# An antibody Fv against a clostridial Se/S carrier-like domain

The target is a putative Se/S carrier protein-like domain-containing protein from Clostridium, and the sequence here may be just one domain of it. The site combines a helical face rich in charged residues with neighbouring strands and loops.

Target sequence: MDNSCIVVFNSSSNSIHMFKILKDQRLSVDLISTPCTISSGCSRAIKFSLSDLDKVIKSIEEDKIIVKGIYEKVYTSTAFYYKKIY

Starting Fv, heavy and light chains: VH: EVQLVQSGAEVKKPGESLKISCKGSGYISKRSAVGWVRQMPGEGLEWLGIIPLKDSETKYSPSFQGQVTISVDKSINTAYLHWSSLKASDTAMYFCARSTLYISGDKWYPLGAGPWGQGTLVTVSS VL: EIQMTQSPSTLSASVGDRVTITCRASQSVDSFLAWYQQKPGKAPKLLIYKVNVLQSGVPSRFSASGSGTEFTLTISGLQPDDFATYYCQQQYSIPYAFGQGTKVEIK

The two are predicted to dock like this:
């Protein structure tokens, strides 16, 4: 089971801001392109482990960061999809 | 880090009311819930119920439905477990625990329970 | 209601041993399964949630696997601190029941 999540943003400035916050907390995060199934635009998302979900949610709330949502990557037998969990 | 501090031990008689508390220190996410768990002397863990901090319905174990009330005061980050009329069989250690909520569609699920409060021993005897 | 059965009820082991505890559900609990450690006189401590996600601060010698109705907790290289009682809990369907516990004792 891949325990990967992404947090998706409506703006590049919010993604960069949150990325810095999470990096300052020493979380293992990656800045990625938002999957096309979630957003039709050129936007960024942050990939993180489900084990850090509580910390990511806390950061969003404390710093009042506007996000589109958080998605879990869920695998089927031959593919995967993103399931909105926030 | 979040810490949960419970109210002190209680010695009560059958028929008395009791409200024990579970106060969170530090920041608690709005996507959290507080659950209550009972452990009778020398026995395992029994789930009582859980209350989300955001506007969502409290869930109770059918075995305890109507016997206890779970509530939360969001302004002071405190959850409560309340009996209107205690029984001797309510003698146990009571724990609270926080869970992050996994939300899928219209349903929600706790993602484990932790951190936990230190426990409140409730003794009900004549 | 979903019944959770742990095996064994008691397990004797030595430091350094590999220990496996099994938790079986009477119905599918999807992936909403957690494991806890409890020492006498203390609150439980969350080890693993969502089947195999290790809680922050929990040593990597703890691992878990399973799906649906059958789940295992494994301790690789048992340490003195690991002698405790372990519980599984399903969090899929109310009541979010615990298994009856597995006591891991010093051989």
């Amino acid at each position: 089971m891949d325990n990967s999540c992404i947090v998706v943003f409506n703006s590049s400035s919010n993604s960069i801001h949150m990325f810095k916050i999470l990096k300052d907390q020493r979380l293992s995060v990656d800045l990625i392109s938002t999957p096309c199934t979630i957003s039709s635009g050129c936007s960024r998302a942050i990939k993180f482990s489900l084990s850090d979900l509580d910390k990511v949610i806390k950061s969003i709330e404390e710093d009042k960061i506007i996000v589109k949502g958080i998605y879990e990557k869920v695998y089927t037998s031959t593919a995967f999809y993103y399931k909105k969990i926030y | 880090e979040v810490q949960l501090v419970q109210s002190g031990a209680e010695v009560k008689k059958p028929g008395e009311s009791l409200k024990i508390s579970c106060k969170g220190s530090g920041y608690i996410s709005k996507r959290s819930a507080v659950g209550w768990v009972r452990q009778m002397p020398g026995e395992g863990l029994e789930w009582l119920g859980i209350i989300p901090l955001k506007d969502s319905e409290t869930k109770y174990s059918p075995s305890f439905q109507g016997q206890v009330t779970i509530s939360v005061d969001k302004s002071i980050n405190t959850a409560y477990l309340h009996w209107s009329s205690l029984k001797a069989s309510d003698t146990a250690m009571y724990f609270c625990a926080r869970s992050t909520l996994y939300i899928s569609g219209d349903k929600w699920y706790p993602l484990g329970a932790g951190p936990w409060g230190q426990g409140t021993l409730v003794t009900v005897s004549s | 209601e979903i019944q959770m059965t742990q095996s064994p009820s008691t397990l004797s082991a030595s430091v350094g041993d590999r220990v496996t505890i099994t938790c079986r559900a009477s119905q599918s609990v999807d992936s909403f399964l957690a494991w806890y450690q409890q020492k006498p006189g203390k609150a439980p401590k969350l080890l693993i949630y969502k089947v195999n996600v290790l809680q922050s601060g929990v040593p990597s010698r703890f691992s878990a696997s399973g799906s649906g109705t059958e789940f295992t907790l494994t301790i690789s290289g048992l340490q003195p601190d690991d002698f405790a009682t372990y519980y599984c809990q399903q969090q899929y369907s109310i009541p979010y029941a615990f298994g009856q516990g597995t006591k891991v004792e010093i051989k």

Numbering runs sequentially along each chain. All structures and outcomes here are computed, so every change in binding is a prediction and none is a measurement.

The heavy-chain CDR-H1 lies along the target helix near K58, E61 and E62. CDR-H3 reaches from target D54 across to strand residues E72, K83 and I85, while the light-chain CDR-L2 region covers target N3, L50 and S51. Each mutant is built on and compared with the reference, meaning the best design so far. Substitutions carry forward only when a mutant becomes the reference.

## Contacts with the target's strands

Heavy-chain Y102F removes the hydroxyl from a CDR-H3 tyrosine that hydrogen-bonds to target E72 and packs against E72 and I85. The mutant ranks far worse, and the model cannot place it reliably. Phenylalanine keeps the ring, so the likely loss is the hydroxyl's bond to the carboxylate.

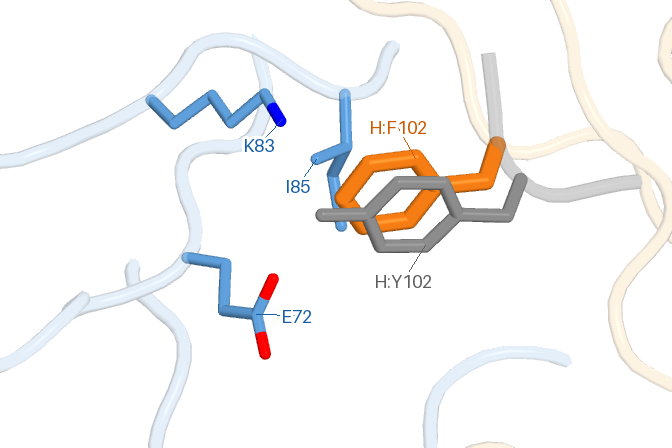
Heavy-chain Y102F beside target E72, K83 and I85, with the old side chain gray, the new one orange and target residues blue. In every panel, a dashed line is a polar contact in that particular model; a bond that most other predictions lack is treated as absent in the text.

Light-chain K50M replaces a CDR-L2 lysine that rests on target L50 and forms a salt bridge with E72. Predicted affinity falls sharply, and no convincing binding mode remains. Methionine has similar reach and could still pack, which suggests that the positive charge matters in this reference.

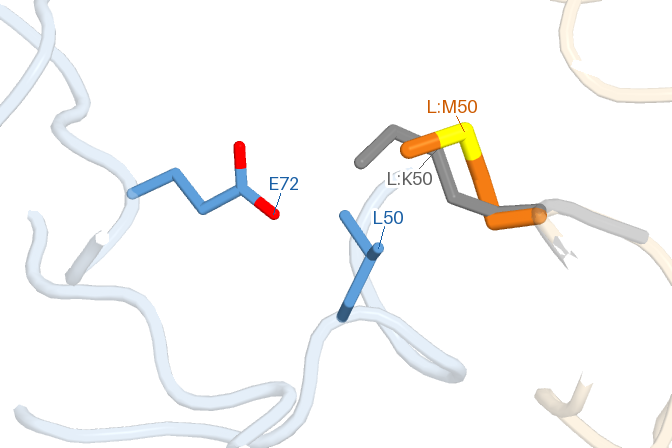
Light-chain K50M, laid onto the earlier design's pose, with target L50 and E72.

In CDR-H1, heavy-chain R31V shortens an arginine that packs against target I57 and Y86. The ranking is essentially unchanged, so arginine stays. Valine touches the same residues, implying that neither the charge nor the length is needed for this packing.

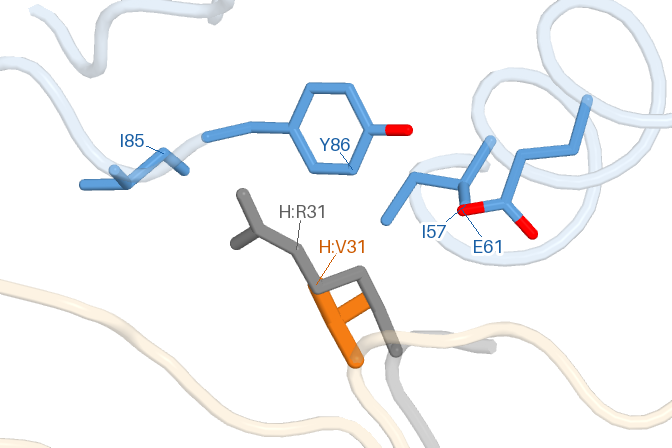
Heavy-chain R31V with target I57, E61, I85 and Y86.

Heavy-chain Y102N puts a small amide in place of the tyrosine that meets target E72 and I85. By the model, this mutant is much less likely to bind, and its placement is uncertain. Asparagine can donate hydrogen bonds but lacks the ring and the reach. Taken with the phenylalanine result, the position seems to need both ring and hydroxyl.

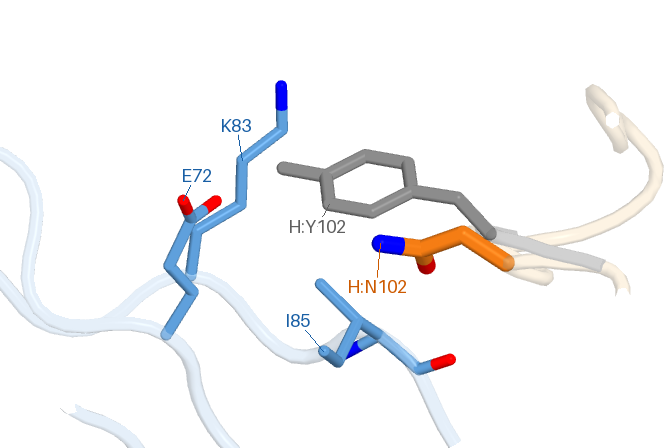
Heavy-chain Y102N, superposed on the earlier design's pose, with target E72, K83 and I85.

## CDR-H1 along the helix

Heavy-chain Y27M changes a tyrosine that lies across target K58, E61 and E62 and hydrogen-bonds to E61. It ranks worse, without a dependable pose. A flexible thioether probably cannot replace a flat ring spread over those long side chains, and it offers E61 no donor.

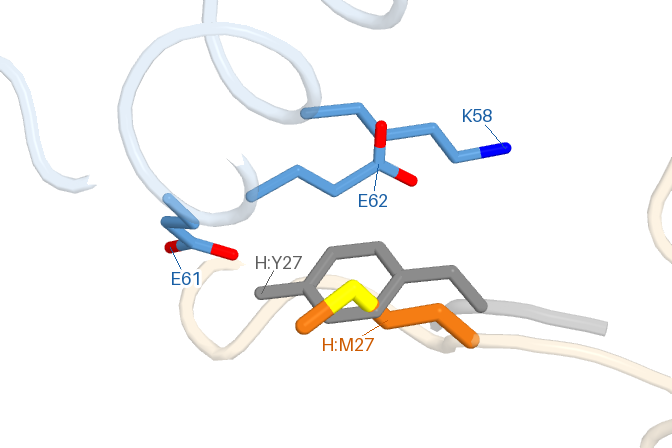
Heavy-chain Y27M with target K58, E61 and E62.

Nearby, heavy-chain S29I replaces a serine that hydrogen-bonds to target E61. The modelled interface improves greatly, and this mutant becomes the reference. Isoleucine packs against target D54, I57 and K58. Elsewhere on the heavy chain, R31 gains a hydrogen bond to the target I85 backbone and T100 packs on D54, while S104 loses its bond to K83. Even a charged helix exposes nonpolar surface, and covering it is probably worth more than the serine's hydrogen bond.

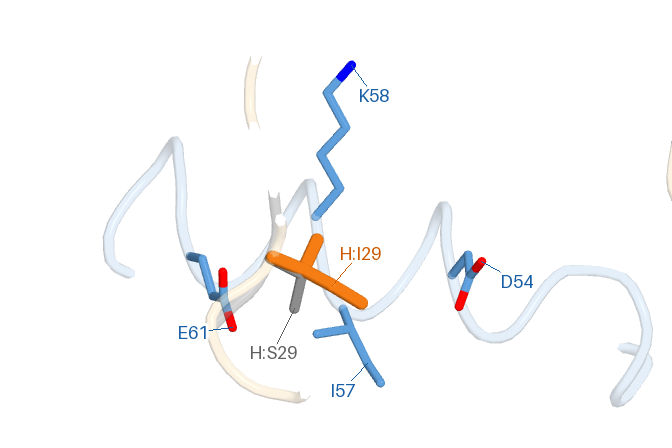
Heavy-chain S29I with target D54, I57, K58 and E61.

Heavy-chain Y27K puts a positive charge where the tyrosine contacts target K58, E61 and E62. This is predicted to destabilize the complex severely, and the model settles on no clear arrangement. Lysine could in principle pair with the glutamates, but target K58 is also close. As with methionine, the missing ring and hydroxyl are a plausible cause.

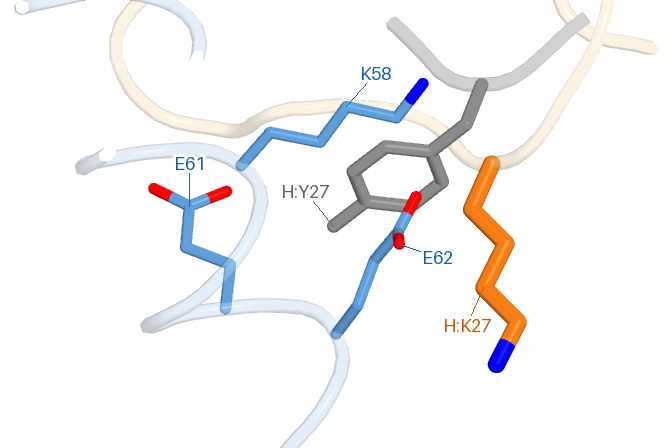
Heavy-chain Y27K with target K58, E61 and E62.

Heavy-chain R31Y replaces the arginine that now packs on target I57 and Y86 and bonds to the I85 backbone. Predicted affinity falls. Tyrosine keeps the Y86 contact but loses the others, although heavy-chain S104 regains its bond to target K83. A broad, rigid ring may fit this spot less well than a flexible arginine or a compact valine.

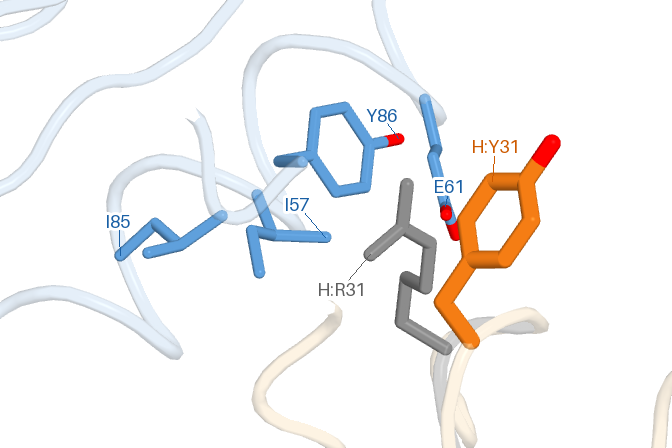
Heavy-chain R31Y with target I57, E61, I85 and Y86.

Heavy-chain I29N exchanges the isoleucine on target D54, I57 and K58 for a polar residue of similar size. The mutant ranks far worse and has no trustworthy pose. Since serine is also inferior here, nonpolar character is the likely source of isoleucine's advantage.

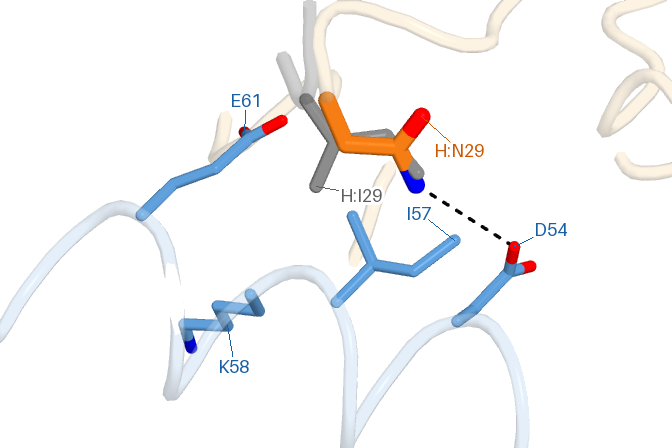
Heavy-chain I29N with target D54, I57, K58 and E61.

Heavy-chain R31N places an asparagine where arginine touches target I57, Y86 and the I85 backbone. The mutant is more likely to bind, by the model, and takes over as the reference. Asparagine still packs on I57 and Y86, and its backbone hydrogen-bonds to target E61. In CDR-H3, heavy-chain T100 now packs on target L53, and I103 forms a main-chain hydrogen bond with target I85.

A small polar residue may let both loops seat more closely. Size alone is unlikely to explain it, since valine made no difference in the earlier background.

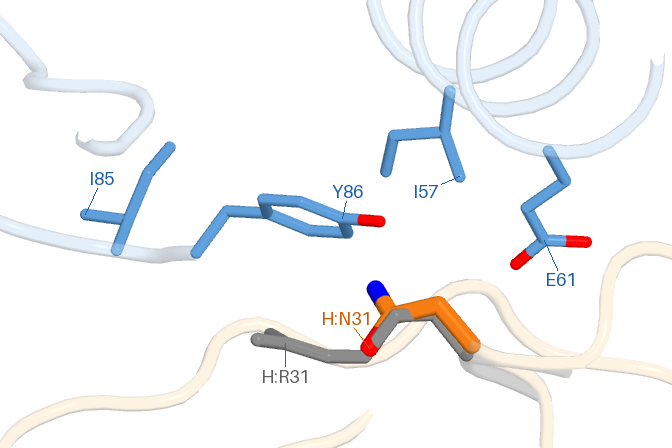
Heavy-chain R31N with target I57, E61, I85 and Y86.

## CDR-H3 and the surrounding loops

Heavy-chain T100R enlarges a threonine that packs on target L53 and D54 and hydrogen-bonds to D54. The modelled interface deteriorates badly, leaving no well-defined complex. Arginine would complement the aspartate's charge, but it is probably too large for the space, and heavy-chain R98 already pairs with D54.

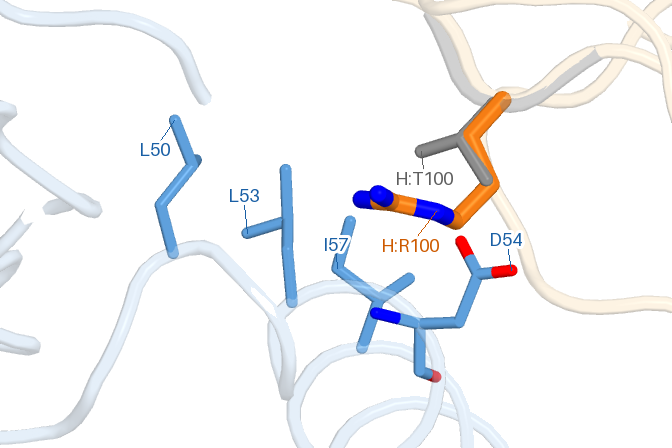
Heavy-chain T100R, laid onto the earlier design's pose, with target L50, L53, D54 and I57.

Heavy-chain N31I and P52V come together. The asparagine contacts target I57, Y86 and E61, whereas the CDR-H2 proline has no lasting contact with the target. The pair ranks far worse. Isoleucine touches only I57, and valine also stays off the target. Heavy-chain Y27 loses its contacts with target K58 and E61, I28 moves onto those residues, and K30 forms a salt bridge with E61. CDR-H1 appears to shift unfavorably, but either substitution could be responsible.

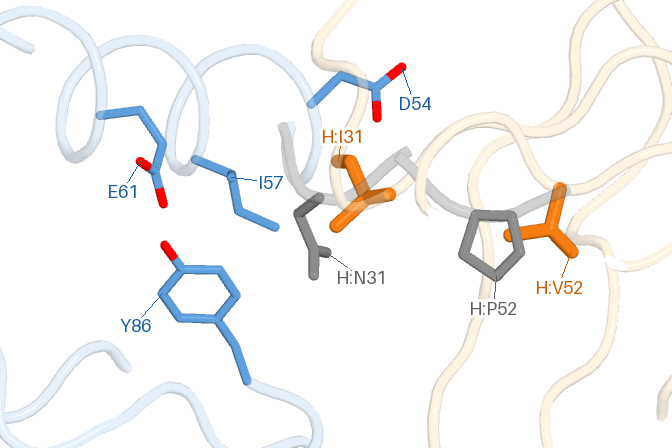
Heavy-chain N31I and P52V with target D54, I57, E61 and Y86.

Heavy-chain Y27G removes the ring lying on target K58, E61 and E62, while light-chain V53P replaces a valine on target N3, L50 and S51. Predicted affinity drops steeply. Proline keeps the valine's contacts, but glycine makes no steady contact. Heavy-chain I29 also lets go of target D54 and I57, and K30 stops packing on E61. New contacts from heavy-chain S104 and light-chain Y49 do not compensate. Losing the tyrosine would fit the other results at that position, though this pair cannot separate the causes.

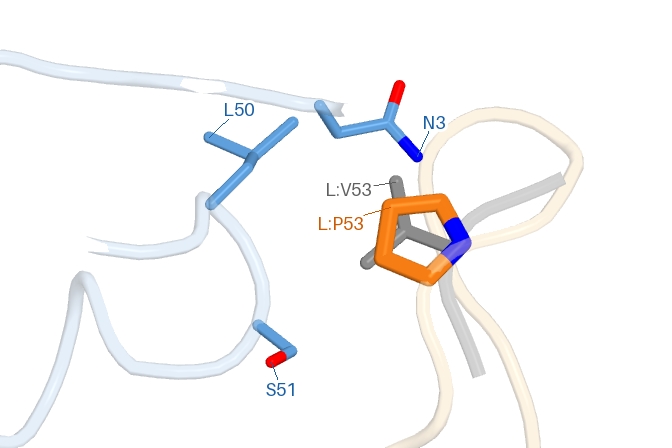
Light-chain V53P with target N3, L50 and S51.

Heavy-chain N31R restores arginine in place of the asparagine by target I57, E61 and Y86, and accompanying T100N replaces the threonine on target L53 and D54. The mutant is much less likely to bind, by the model, and cannot be positioned with confidence. An earlier reference has R31, differs only by keeping T100, and does hold its pose. That points to T100N for the lost pose: like arginine, asparagine may fail to match threonine's compact pairing of methyl and hydroxyl.

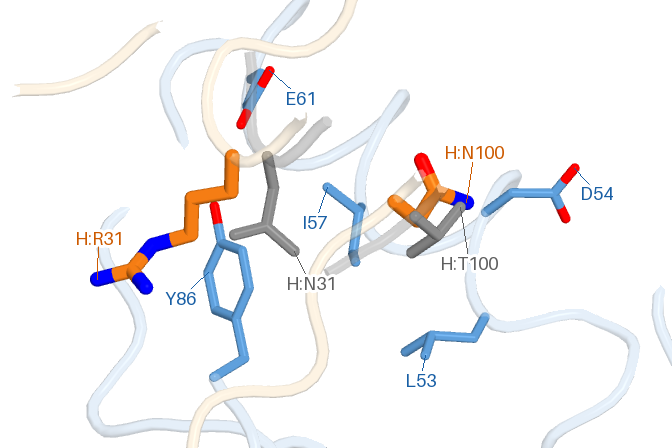
Heavy-chain N31R and T100N with target L53, D54, I57, E61 and Y86.

## The light-chain edge and the CDR-H3 loop

Heavy-chain I103L alters the residue whose main chain bonds to that of target I85. With it comes light-chain Y49F, at a framework tyrosine that hydrogen-bonds to the target L50 backbone. Together they are predicted to stabilize the complex, and both pass into the new reference. Leucine keeps the main-chain bond and adds packing on I85, while phenylalanine trades the hydrogen bond for packing on L50.

Heavy-chain S104 bonds to target K83 again, heavy-chain W108 packs on Y86, and light-chain S56 bonds to K55. Heavy-chain N31, T100 and Y102 give up packing on target I57, D54 and K83, respectively. Better nonpolar fit is a reasonable explanation, but neither substitution can be credited alone.

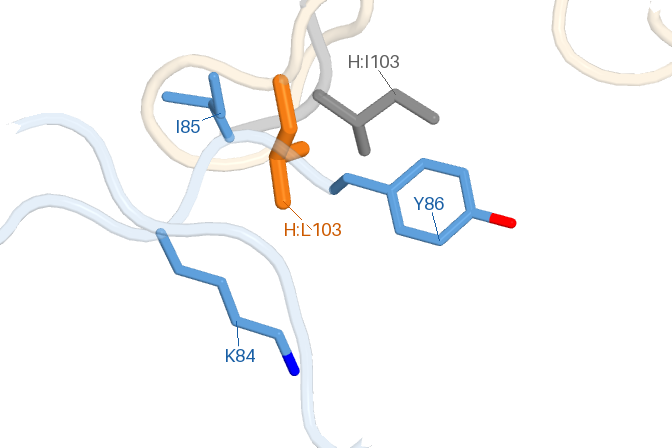
Heavy-chain I103L with target K84, I85 and Y86.

Light-chain L54R changes a CDR-L2 leucine that only grazes target S51. Predicted affinity holds about level, and leucine is retained. Arginine also just brushes S51, so this position is probably too peripheral to matter much.

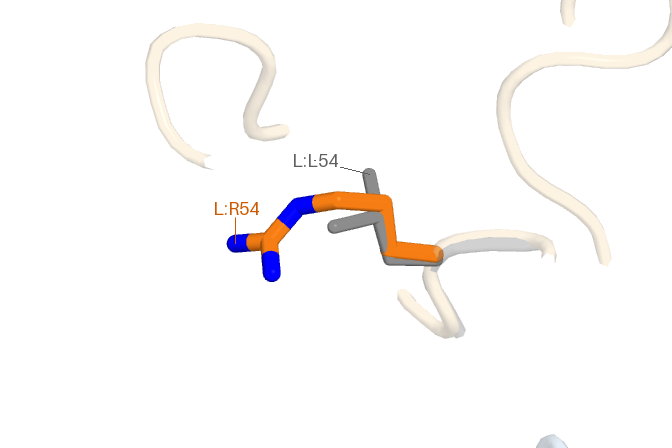
Light-chain L54R, with no target residue close enough to be drawn.

Heavy-chain R98Y replaces the CDR-H3 arginine that forms a salt bridge with target D54. The mutant ranks far worse, and its binding mode is unresolved. Tyrosine cannot supply the charge, and a ring at the base of the loop might also disturb its shape.

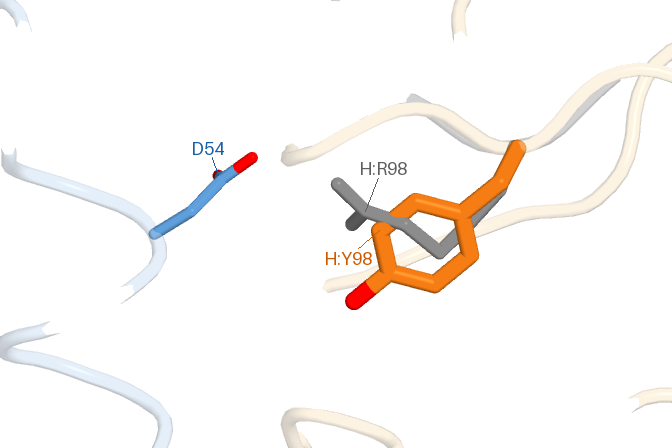
Heavy-chain R98Y, superposed on the earlier design's pose, with target D54.

## What this target wants from a binder

The best design carries heavy-chain S29I, R31N and I103L with light-chain Y49F. It ranks far better than the starting Fv, and its predicted interface is confident.

Final sequence: VH: EVQLVQSGAEVKKPGESLKISCKGSGYIIKNSAVGWVRQMPGEGLEWLGIIPLKDSETKYSPSFQGQVTISVDKSINTAYLHWSSLKASDTAMYFCARSTLYLSGDKWYPLGAGPWGQGTLVTVSS VL: EIQMTQSPSTLSASVGDRVTITCRASQSVDSFLAWYQQKPGKAPKLLIFKVNVLQSGVPSRFSASGSGTEFTLTISGLQPDDFATYYCQQQYSIPYAFGQGTKVEIK

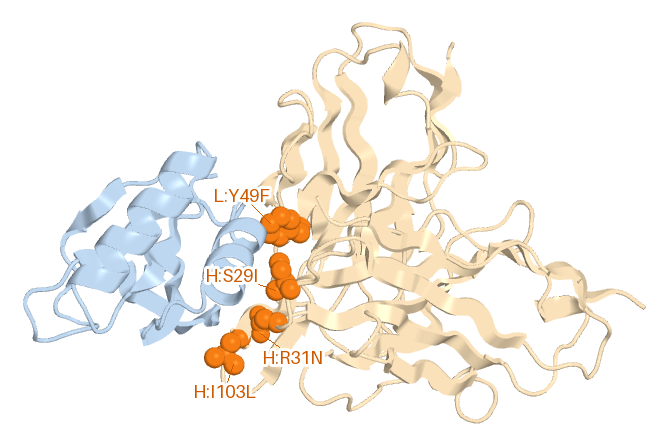
The whole final complex, with the target pale blue, the binder pale orange and side chains that differ from the start as orange spheres.

On the target helix, the predictions favor heavy-chain Y27 across K58, E61 and E62, a nonpolar I29 against I57 and its neighbours, and a small polar N31 between E61 and Y86. Target D54 is best served by the charge of heavy-chain R98 together with the compact T100.

On the strands, they favor heavy-chain Y102, with both ring and hydroxyl, at target E72, and a main-chain bond to I85. Heavy-chain L103 and light-chain F49, supported only as a pair, add packing on target I85 and L50. Light-chain K50 is preferred to methionine, although the final model shows it packing on target L50 without the initial salt bridge.

The predictions argue against replacing the tyrosines at heavy-chain 27 and 102, putting a polar residue at 29 or a bulky ring at 31, enlarging 100, or neutralizing 98. Adding a positive residue simply because a target carboxylate is near is also disfavored: at heavy-chain 27 and 100, fit appears to count for more than charge.